# Minibinder design against a Gemmatimonadota polyketide cyclase

The binder covers a largely nonpolar surface on a polyketide cyclase from a Gemmatimonadota bacterium. Short helical segments, joined by a proline-containing loop, lie beside a strand hairpin that presents a methionine and an arginine.

Target sequence: MATVRHSDSIFIQRAVADVFAYMDDVRLEHEWQPNLRDAEQEPPGAAAVGTRRHYVTDFMGRPVKNSYEVKTYEPNQRVVLESMPDSTVTATNEILWASEGTGTRVTMSVEGKPKGVLRFVPGAVLETAFREQMKESLSLLKQRLESEA

Starting binder, 72 residues: QNFKNMDELEKKLKELVKKPDKLAKKLGNDDFNAEEIKDFIDEKKDSPDGFEAIEAAYDILAKALEIMEKMQ

Predicted starting complex, target first:
Amino acid sequence: MATVRHSDSIFIQRAVADVFAYMDDVRLEHEWQPNLRDAEQEPPGAAAVGTRRHYVTDFMGRPVKNSYEVKTYEPNQRVVLESMPDSTVTATNEILWASEGTGTRVTMSVEGKPKGVLRFVPGAVLETAFREQMKESLSLLKQRLESEA
Amino acid sequence: QNFKNMDELEKKLKELVKKPDKLAKKLGNDDFNAEEIKDFIDEKKDSPDGFEAIEAAYDILAKALEIMEKMQ
């Protein structure tokens, strides 16, 4: 089984606070994460270190459940999420926000390993799927935020 | 995919596994192991939720094959 590592970034012509607030709202996450079936945050409301996020996504034609715990929470700057033990992946996700001119540079990074039935996906396939999903999500994020002015 | 029973599902998964193994070797990907899938089938087929588990493996592998064919 191969470890997947990928990082991608995009520029969004919106203030950091606007971009962060949109991305950090799990109720809106389905708007820029096309494979997302369900997202819940526990506890509800403002996120913090220890907040848990429970997702159901379409992956490889199947619904998969992945839960994450917030390990770092620096509003408008940095959030780190780590997979919980019952997830289908062992993964660390990092999101960085940085001002760039009058807009925002968003960088998303993932490092992880598949678990369960996902172990049977060849590493090159898994890496391609994560890369393409991240690219699509960042593109939709930009489209949504720049259209809502 | 809809499958009628475990025998049909098992047969189709065992047949399906042959294609990704060959294609993974052609692409130089050495982390695919068809034997692990066969062991998984043998482990799960008699379990209470074995049908669902094997069906999930079939769907995952079928989709992986589609992606591998596009990578050529």
């Amino acid at each position: 089984m191969a470890t997947v590592r990928h990082s991608d970034s995009i520029f969004i012509q919106r203030a950091v606070a606007d971009v962060f607030a949109y991305m950090d709202d799990v109720r809106l996450e389905h708007e820029w994460q096309p494979n997302l079936r369900d997202a819940e945050q526990e506890p509800p409301g403002a996120a913090a270190v220890g907040t848990r996020r429970h997702y159901v996504t379409d992956f490889m034609g199947r619904p998969v459940k992945n839960s994450y715990e917030v390990k770092t929470y620096e509003p408008n700057q940095r959030v780190v999420l780590e997979s919980m033990p019952d997830s289908t992946v062992t993964a660390t996700n990092e999101i960085l926000w940085a001002s760039e001119g009058t807009g925002t540079r968003v960088t998303m990074s993932v490092e992880g390993k598949p678990k369960g039935v996902l172990r049977f996906v060849p590493g090159a396939v898994l890496e391609t799927a994560f890369r393409e999903q991240m690219k699509e999500s960042l593109s939709l994020l930009k489209q949504r935020l720049e259209s809502e002015a | 995919q809809n499958f009628k029973n475990m025998d049909e599902l098992e047969k189709k998964l065992k047949e399906l596994v042959k294609k990704p193994d060959k294609l993974a070797k052609k692409l130089g990907n050495d982390d695919f192991n068809a034997e692990e899938i066969k062991d998984f089938i043998d482990e799960k087929k008699d379990s209470p939720d074995g049908f669902e588990a094997i069906e999930a493996a079939y769907d995952i592998l079928a989709k992986a094959l589609e992606i591998m064919e596009k990578m050529q």

The target's helical patch runs from V117 to A129, and its hairpin from F59 to V64. At the start, binder helix 3 spans both, helix 2 meets target F120, and the binder loop holding D31 and F32 reaches target P122 and G123.

All structures here are models, and the effects on binding are predictions that no experiment has tested. Each round applies one or more swaps to the best design so far, called the reference, and is compared with it.

## Helix 3 and the binder loop

Round 1 swaps M68→Y, and the design ranks better. Near the end of helix 3, tyrosine lies against target P122 and V125, as methionine did. Binder I60 also gains target F59, and binder A64 gains target V121, so the benefit may come from how the whole helix settles. Y68 is carried forward.

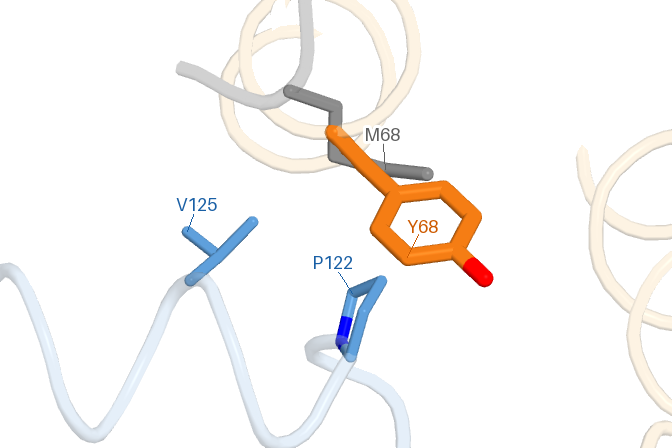
M68→Y beside target P122 and V125, with the old side chain in gray, the new one in orange and target residues in blue. Throughout, dashed lines are the polar contacts of just the one model drawn; some don't hold up in repeat predictions, and the text doesn't count them.

Round 2 tries I60→Y and ranks about the same. Midway along helix 3, the ring keeps target M60, R62 and V117 and trades F59 for L118. Binder D31 gains a hydrogen bond to the target G123 backbone, while binder A64 and Y68 lose target V121 and P122, respectively. Gains and losses may cancel, and the reference stays.

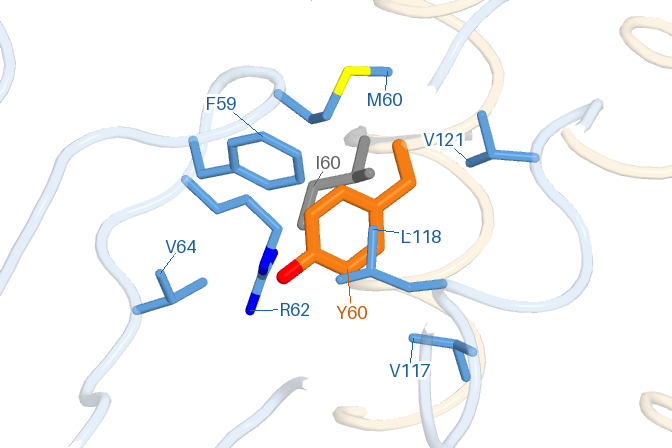
I60→Y among target F59, M60, R62, V64, V117, L118 and V121.

With N29→F, round 3 ranks worse. Neither side chain at this loop position holds a steady contact with the target, so the ring probably adds nonpolar surface without burying it. Binder I60 shifts from target F59 to L118, and binder Y68 loses target P122. The swap is dropped.

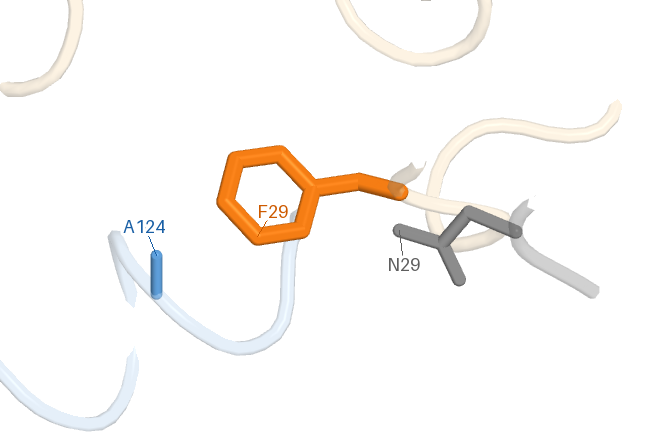
N29→F shown with target A124.

Round 4 combines N29→F, A57→L and I60→Y, and ranks better. F29 now rests on target P122 and A124. In helix 3, L57 covers target V117 and F120, where alanine only grazed V117, and Y60 again trades target F59 for L118. Binder D31 gains its bond to target G123 and binder I67 reaches target T128, though binder L61 and A64 lose target F120 and V121.

Neither F29 nor Y60 helps alone, which suggests that leucine either supplies the gain or seats the binder so that the rings become useful. A57→L is never tried alone, so the question stays open. All three swaps enter the reference.

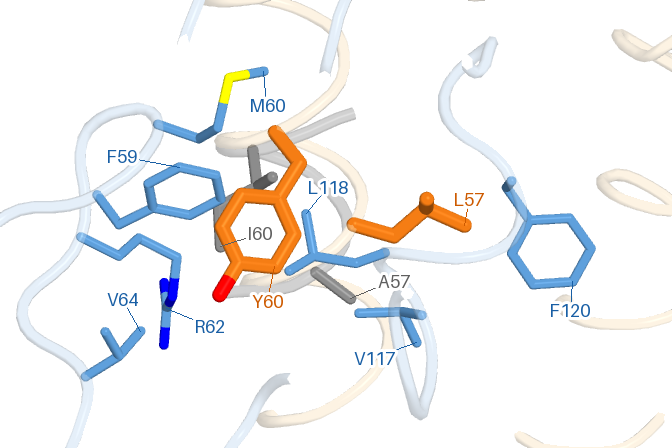
I60→Y and A57→L with target F59, M60, R62, V64, V117, L118 and F120.

## Helices 2 and 3 around target F120 and the hairpin

Round 5 pairs E36→Y with the reversal Y60→I, and the result ranks worse. On helix 2, Y36 lies against target F120, which glutamate only brushed. I60 touches the same target residues as tyrosine did. The smaller side chain may fill that space less well, or losing the glutamate may matter, but the contacts do not explain the drop. Neither swap is kept.

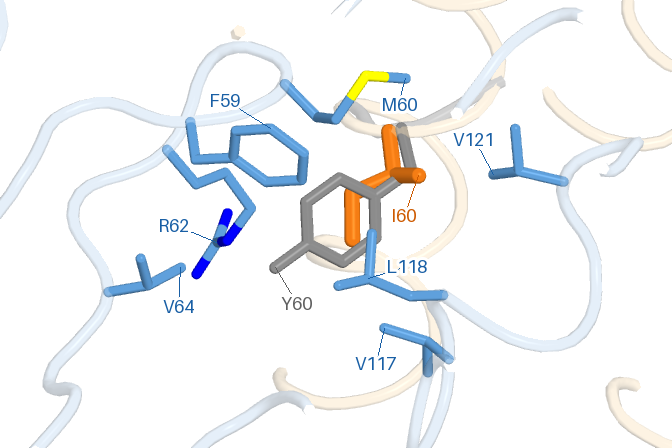
Y60→I among target F59, M60, R62, V64, V117, L118 and V121.

D31→N, A56→W and A64→I together make round 6 rank far worse. The binder can no longer be placed reliably, leaving only the old contacts to read. D31 touched target P122 and bonded to the G123 backbone, A56 sat against target R62, and A64 lightly met target M60, V121 and V125. Larger side chains might crowd helix 3 off the surface, and neutral asparagine might hold the backbone less well. The set is discarded with no single cause identified.

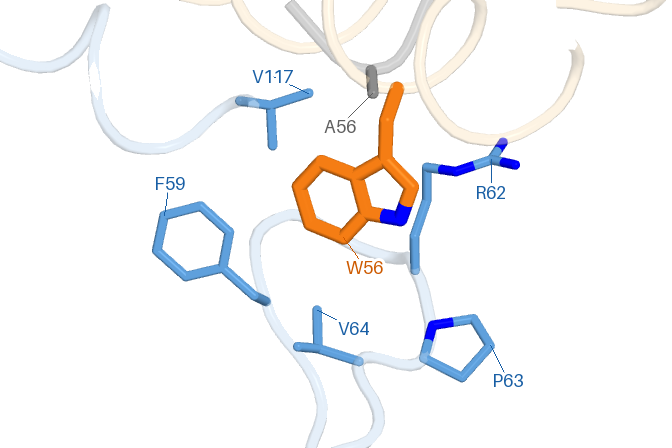
A56→W with target F59, R62, P63, V64 and V117.

Round 7 makes the single swap E36→F and ranks worse. Glutamate skimmed target F120, whereas phenylalanine finds no steady partner. Binder L61 gains target F120, but the loop loosens: F29 leaves target A124, and D31 loses both target P122 and its bond to G123. A mostly exposed position probably suits a charged side chain better than a ring, and E36 stays.

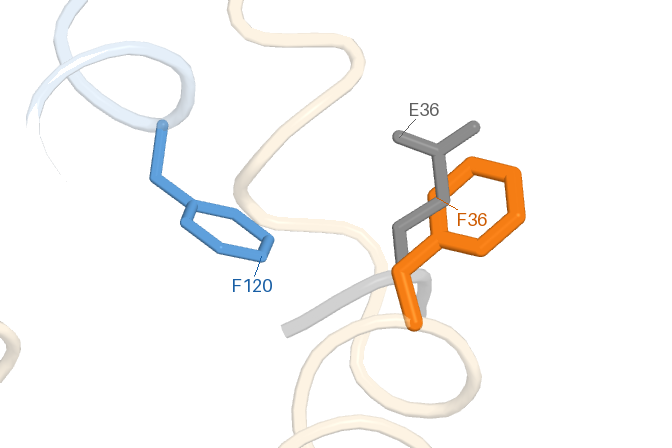
E36→F near target F120.

In round 8, the set A56→E, L57→A and I67→L ranks worse. E56 keeps target R62 and adds V117, but forms no salt bridge. Alanine at 57 falls short of target F120, and L67 loses target T128 while keeping M60 and V125. Elsewhere, binder A64 gains target V121, and binder M71 moves from target A124 to T128. Thinner cover on F120 is a plausible cause, consistent with round 4, although the swaps cannot be separated. None is retained.

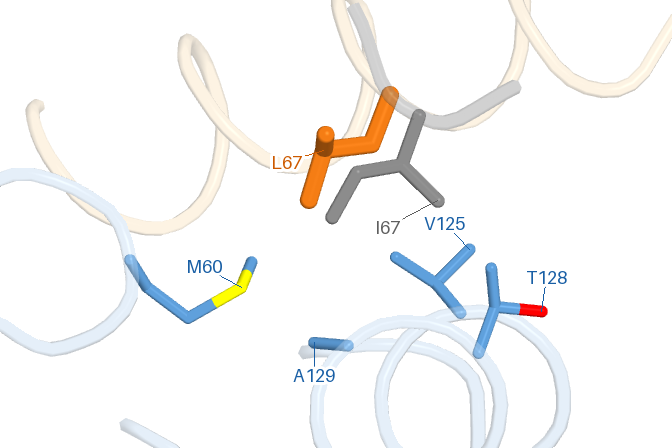
I67→L beside target M60, V125, T128 and A129.

Round 9 brings F32→H and L57→F, and ranks far worse. The more polar histidine gives up the loop's contact with target P122. F57 meets target V117 and F120 just as leucine did, yet binder F29 loses target A124 and binder D31 loses target P122 and G123. Histidine may unsettle the loop directly, or the bulkier ring at 57 may shift the binder. The reference is unchanged.

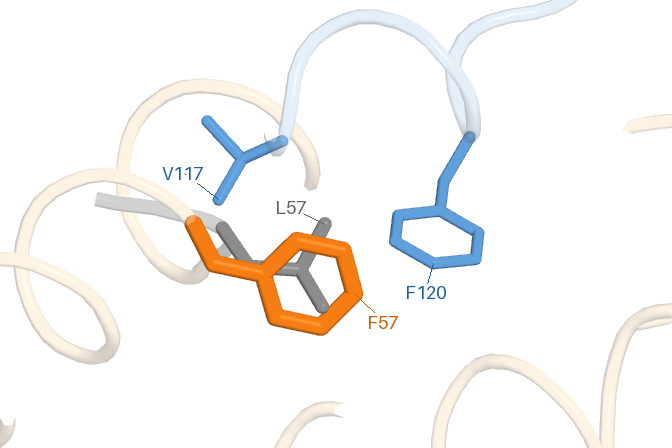
L57→F against target V117 and F120.

Round 10, with I37→V, A53→Y and D59→P, also ranks far worse. The modeled complex is too uncertain to supply new contacts. Previously I37 lay against target F120, A53 just reached target V117, and D59 formed a salt bridge with target R62. Proline is the natural suspect, since it removes that charge and tends to break helices, but its effect is not isolated. All three are dropped.

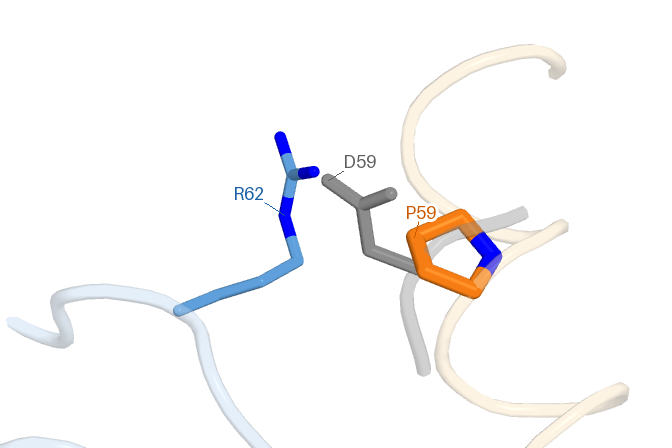
D59→P beside target R62.

After I37→L and K63→N, the round 11 design ranks far worse. L37 still meets target F120, and on helix 3, N63 keeps target M60 and adds a hydrogen bond to its backbone. Binder F32 and E36 also gain target F120. However, binder F29 loses target A124 and binder D31 loses target P122 and G123. The new contacts apparently cannot make up for the loosened loop, and the pair is set aside.

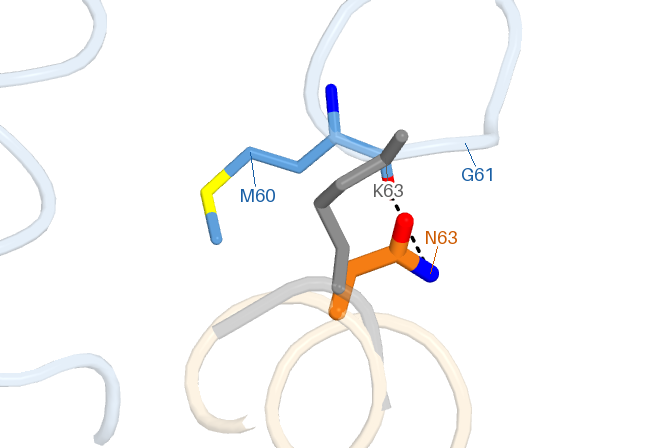
K63→N with target M60 and G61.

Round 12 tests D21→E, E36→D and I37→L, and ranks worse. Position 21, on helix 1, has no steady target contact in either form. D36 still only skims target F120, and L37 stays against it. Binder L61 gains target F120, while binder F32 loses target P122. Both designs carrying L37 lose ground, so isoleucine's branching may matter, though other swaps accompany it each time. The reference holds.

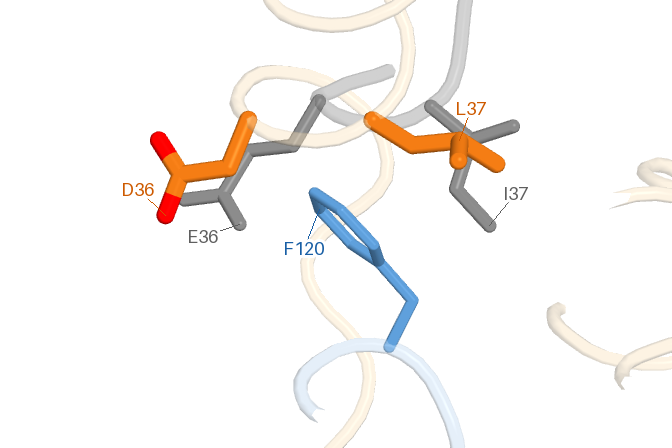
I37→L and E36→D around target F120.

F40→M with L57→E ranks far worse in round 13. Both old side chains, from helices 2 and 3, covered target V117 and F120. Both new ones leave F120 and lie against target G116 and V117, with E57 bonding to the V117 backbone. Binder Y60 gains target V64 and a hydrogen bond to T88, and binder E36 gains target F120, while binder F29 loses target A124 and binder D31 loses target P122 and G123. A charge in this nonpolar cluster, together with the loss of a ring, probably pushes the binder into a different position. Neither swap is kept.

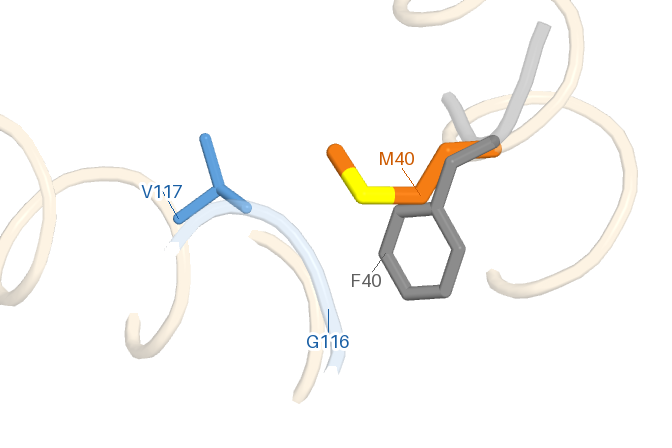
F40→M near target G116 and V117, with the old binder laid onto the new pose.

## Along helix 3 and the target's helical patch

Round 14 introduces A56→R and L61→Q, and the ranking is essentially unchanged. R56 touches target R62 as alanine did, despite the like charges. Q61 replaces glancing contacts at target F120 and V121 with a hydrogen bond to the F120 backbone. That bond may only repay the cost of taking a polar group out of water, or the swaps may offset each other. The reference keeps A56 and L61.

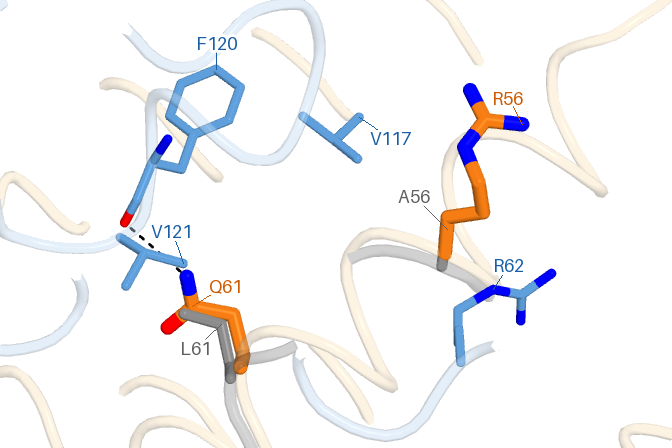
A56→R and L61→Q with target R62, V117, F120 and V121.

Round 15 couples A53→I with the reversal Y68→M and ranks far better. The contacts do not explain so large a gain: I53 only grazes target V117, as alanine did, M68 meets target V125, as tyrosine did, and binder M71 loses V125. Isoleucine might improve packing at the interface edge or within the binder. Tyrosine was favored at 68 in round 1, but no longer touches target P122 in the reference, so its advantage may depend on its neighbors. Both swaps are carried forward, with the credit unresolved.

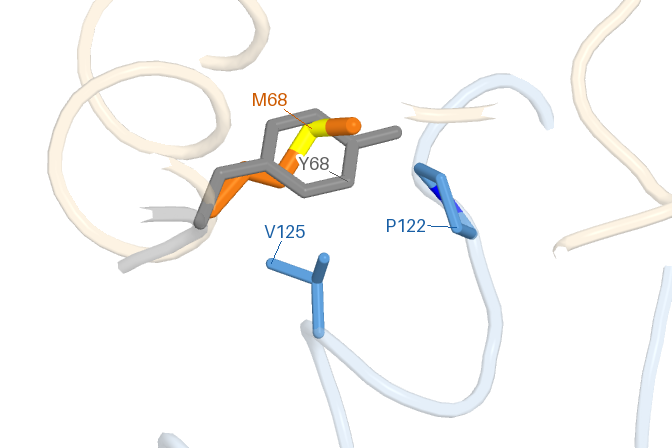
Y68→M beside target P122 and V125.

Round 16 swaps F40→I and M71→N, and ranks worse. I40 keeps target F120 but loses V117. At the end of helix 3, N71 gives up target A124 and only brushes T128. Each swap removes nonpolar contact, so either could be responsible, and both are dropped.

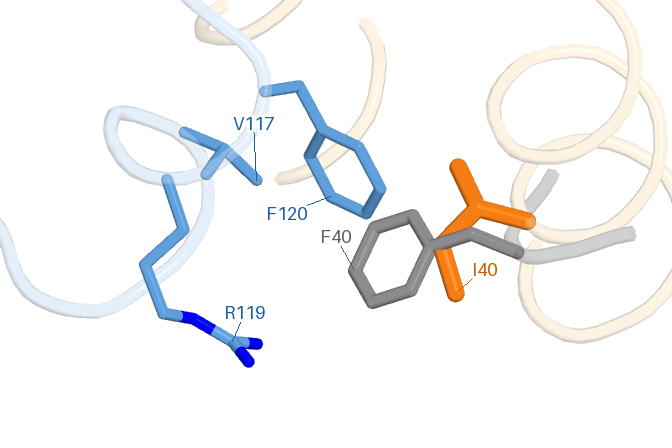
F40→I with target V117, R119 and F120.

K63→V leaves round 17 about level with the reference. Valine rests on target M60 as lysine did, suggesting that this contact uses lysine's carbon chain more than its charge. Binder I67 loses target M60, and binder M71 regains target V125. K63 remains.

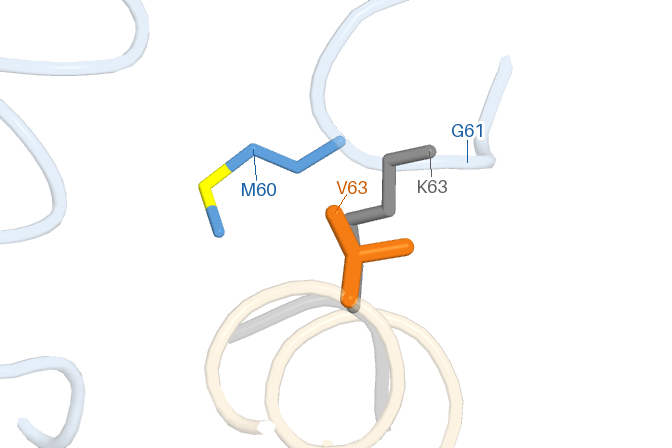
K63→V beside target M60 and G61.

Round 18 applies L57→M and Y60→W, and the design ranks worse. M57 retains target V117 and F120. W60 keeps all of tyrosine's partners and adds target V64 and a hydrogen bond to the target F59 backbone, while binder I67 loses target M60. Tryptophan may crowd the hairpin, or flexible methionine may fit less snugly than leucine, but the contacts do not settle it. Neither is adopted.

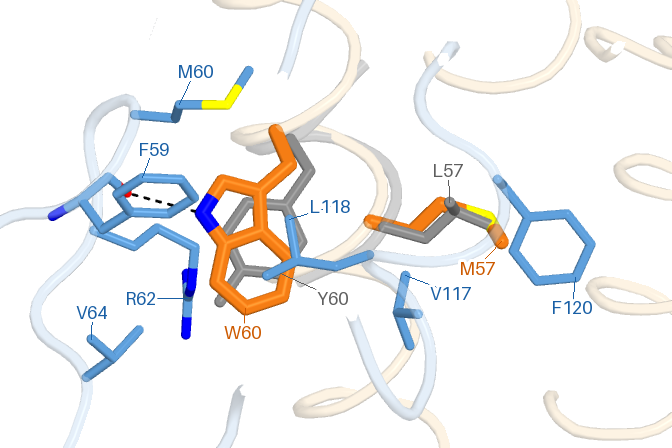
Y60→W and L57→M among target F59, M60, R62, V64, V117, L118 and F120.

## The whole interface

The best design comes from round 15. It ranks far better than the start, and its interface is predicted with confidence. It carries N29→F, A53→I, A57→L and I60→Y, with position 68 back at methionine.

Final binder: QNFKNMDELEKKLKELVKKPDKLAKKLGFDDFNAEEIKDFIDEKKDSPDGFEIIEALYDYLAKALEIMEKMQ

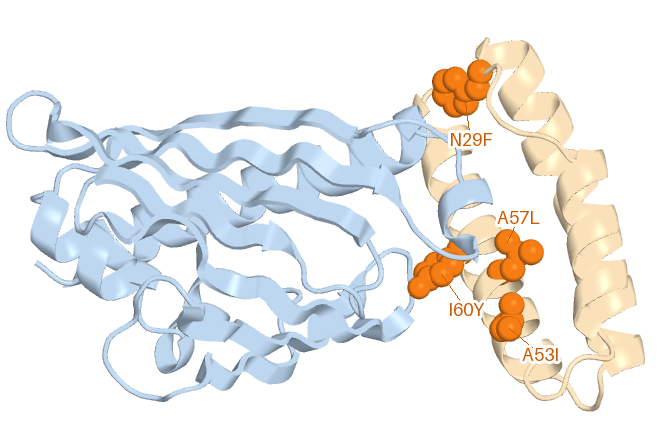
The final complex, with the target in pale blue, the binder in pale orange and side chains that differ from the start as orange spheres.

The predictions favor close nonpolar cover of target V117 and F120, supplied by binder I37, F40 and L57, with I53 at the edge. They also favor a binder loop seated on target P122 to A124, with phenylalanines at 29 and 32 and D31 bonded to the target G123 backbone. F29 finds its place only once L57 and Y60 accompany it. Every round in which the F29 and D31 contacts slip ranks worse, even when the swaps lie outside the loop.

On helix 3, the favored design uses tyrosine at 60 to bridge the target's hairpin and helical patch, and aspartate at 59 to pair with target R62. Binder position 63 accepts either lysine or valine against target M60. Nonpolar I67, M68 and M71 complete the binder's cover of target A124, V125 and T128.

The predictions disfavor aromatic residues at binder position 36. With less certainty, because the swaps come in groups, they also argue against a charged or very small residue at 57, proline within helix 3, added bulk at both 56 and 64, and replacing F32, I37 or F40. Extra hydrogen bonds from helix 3 accompany no improvement here, so preserving the nonpolar fit and the seated loop is expected to matter more for binding.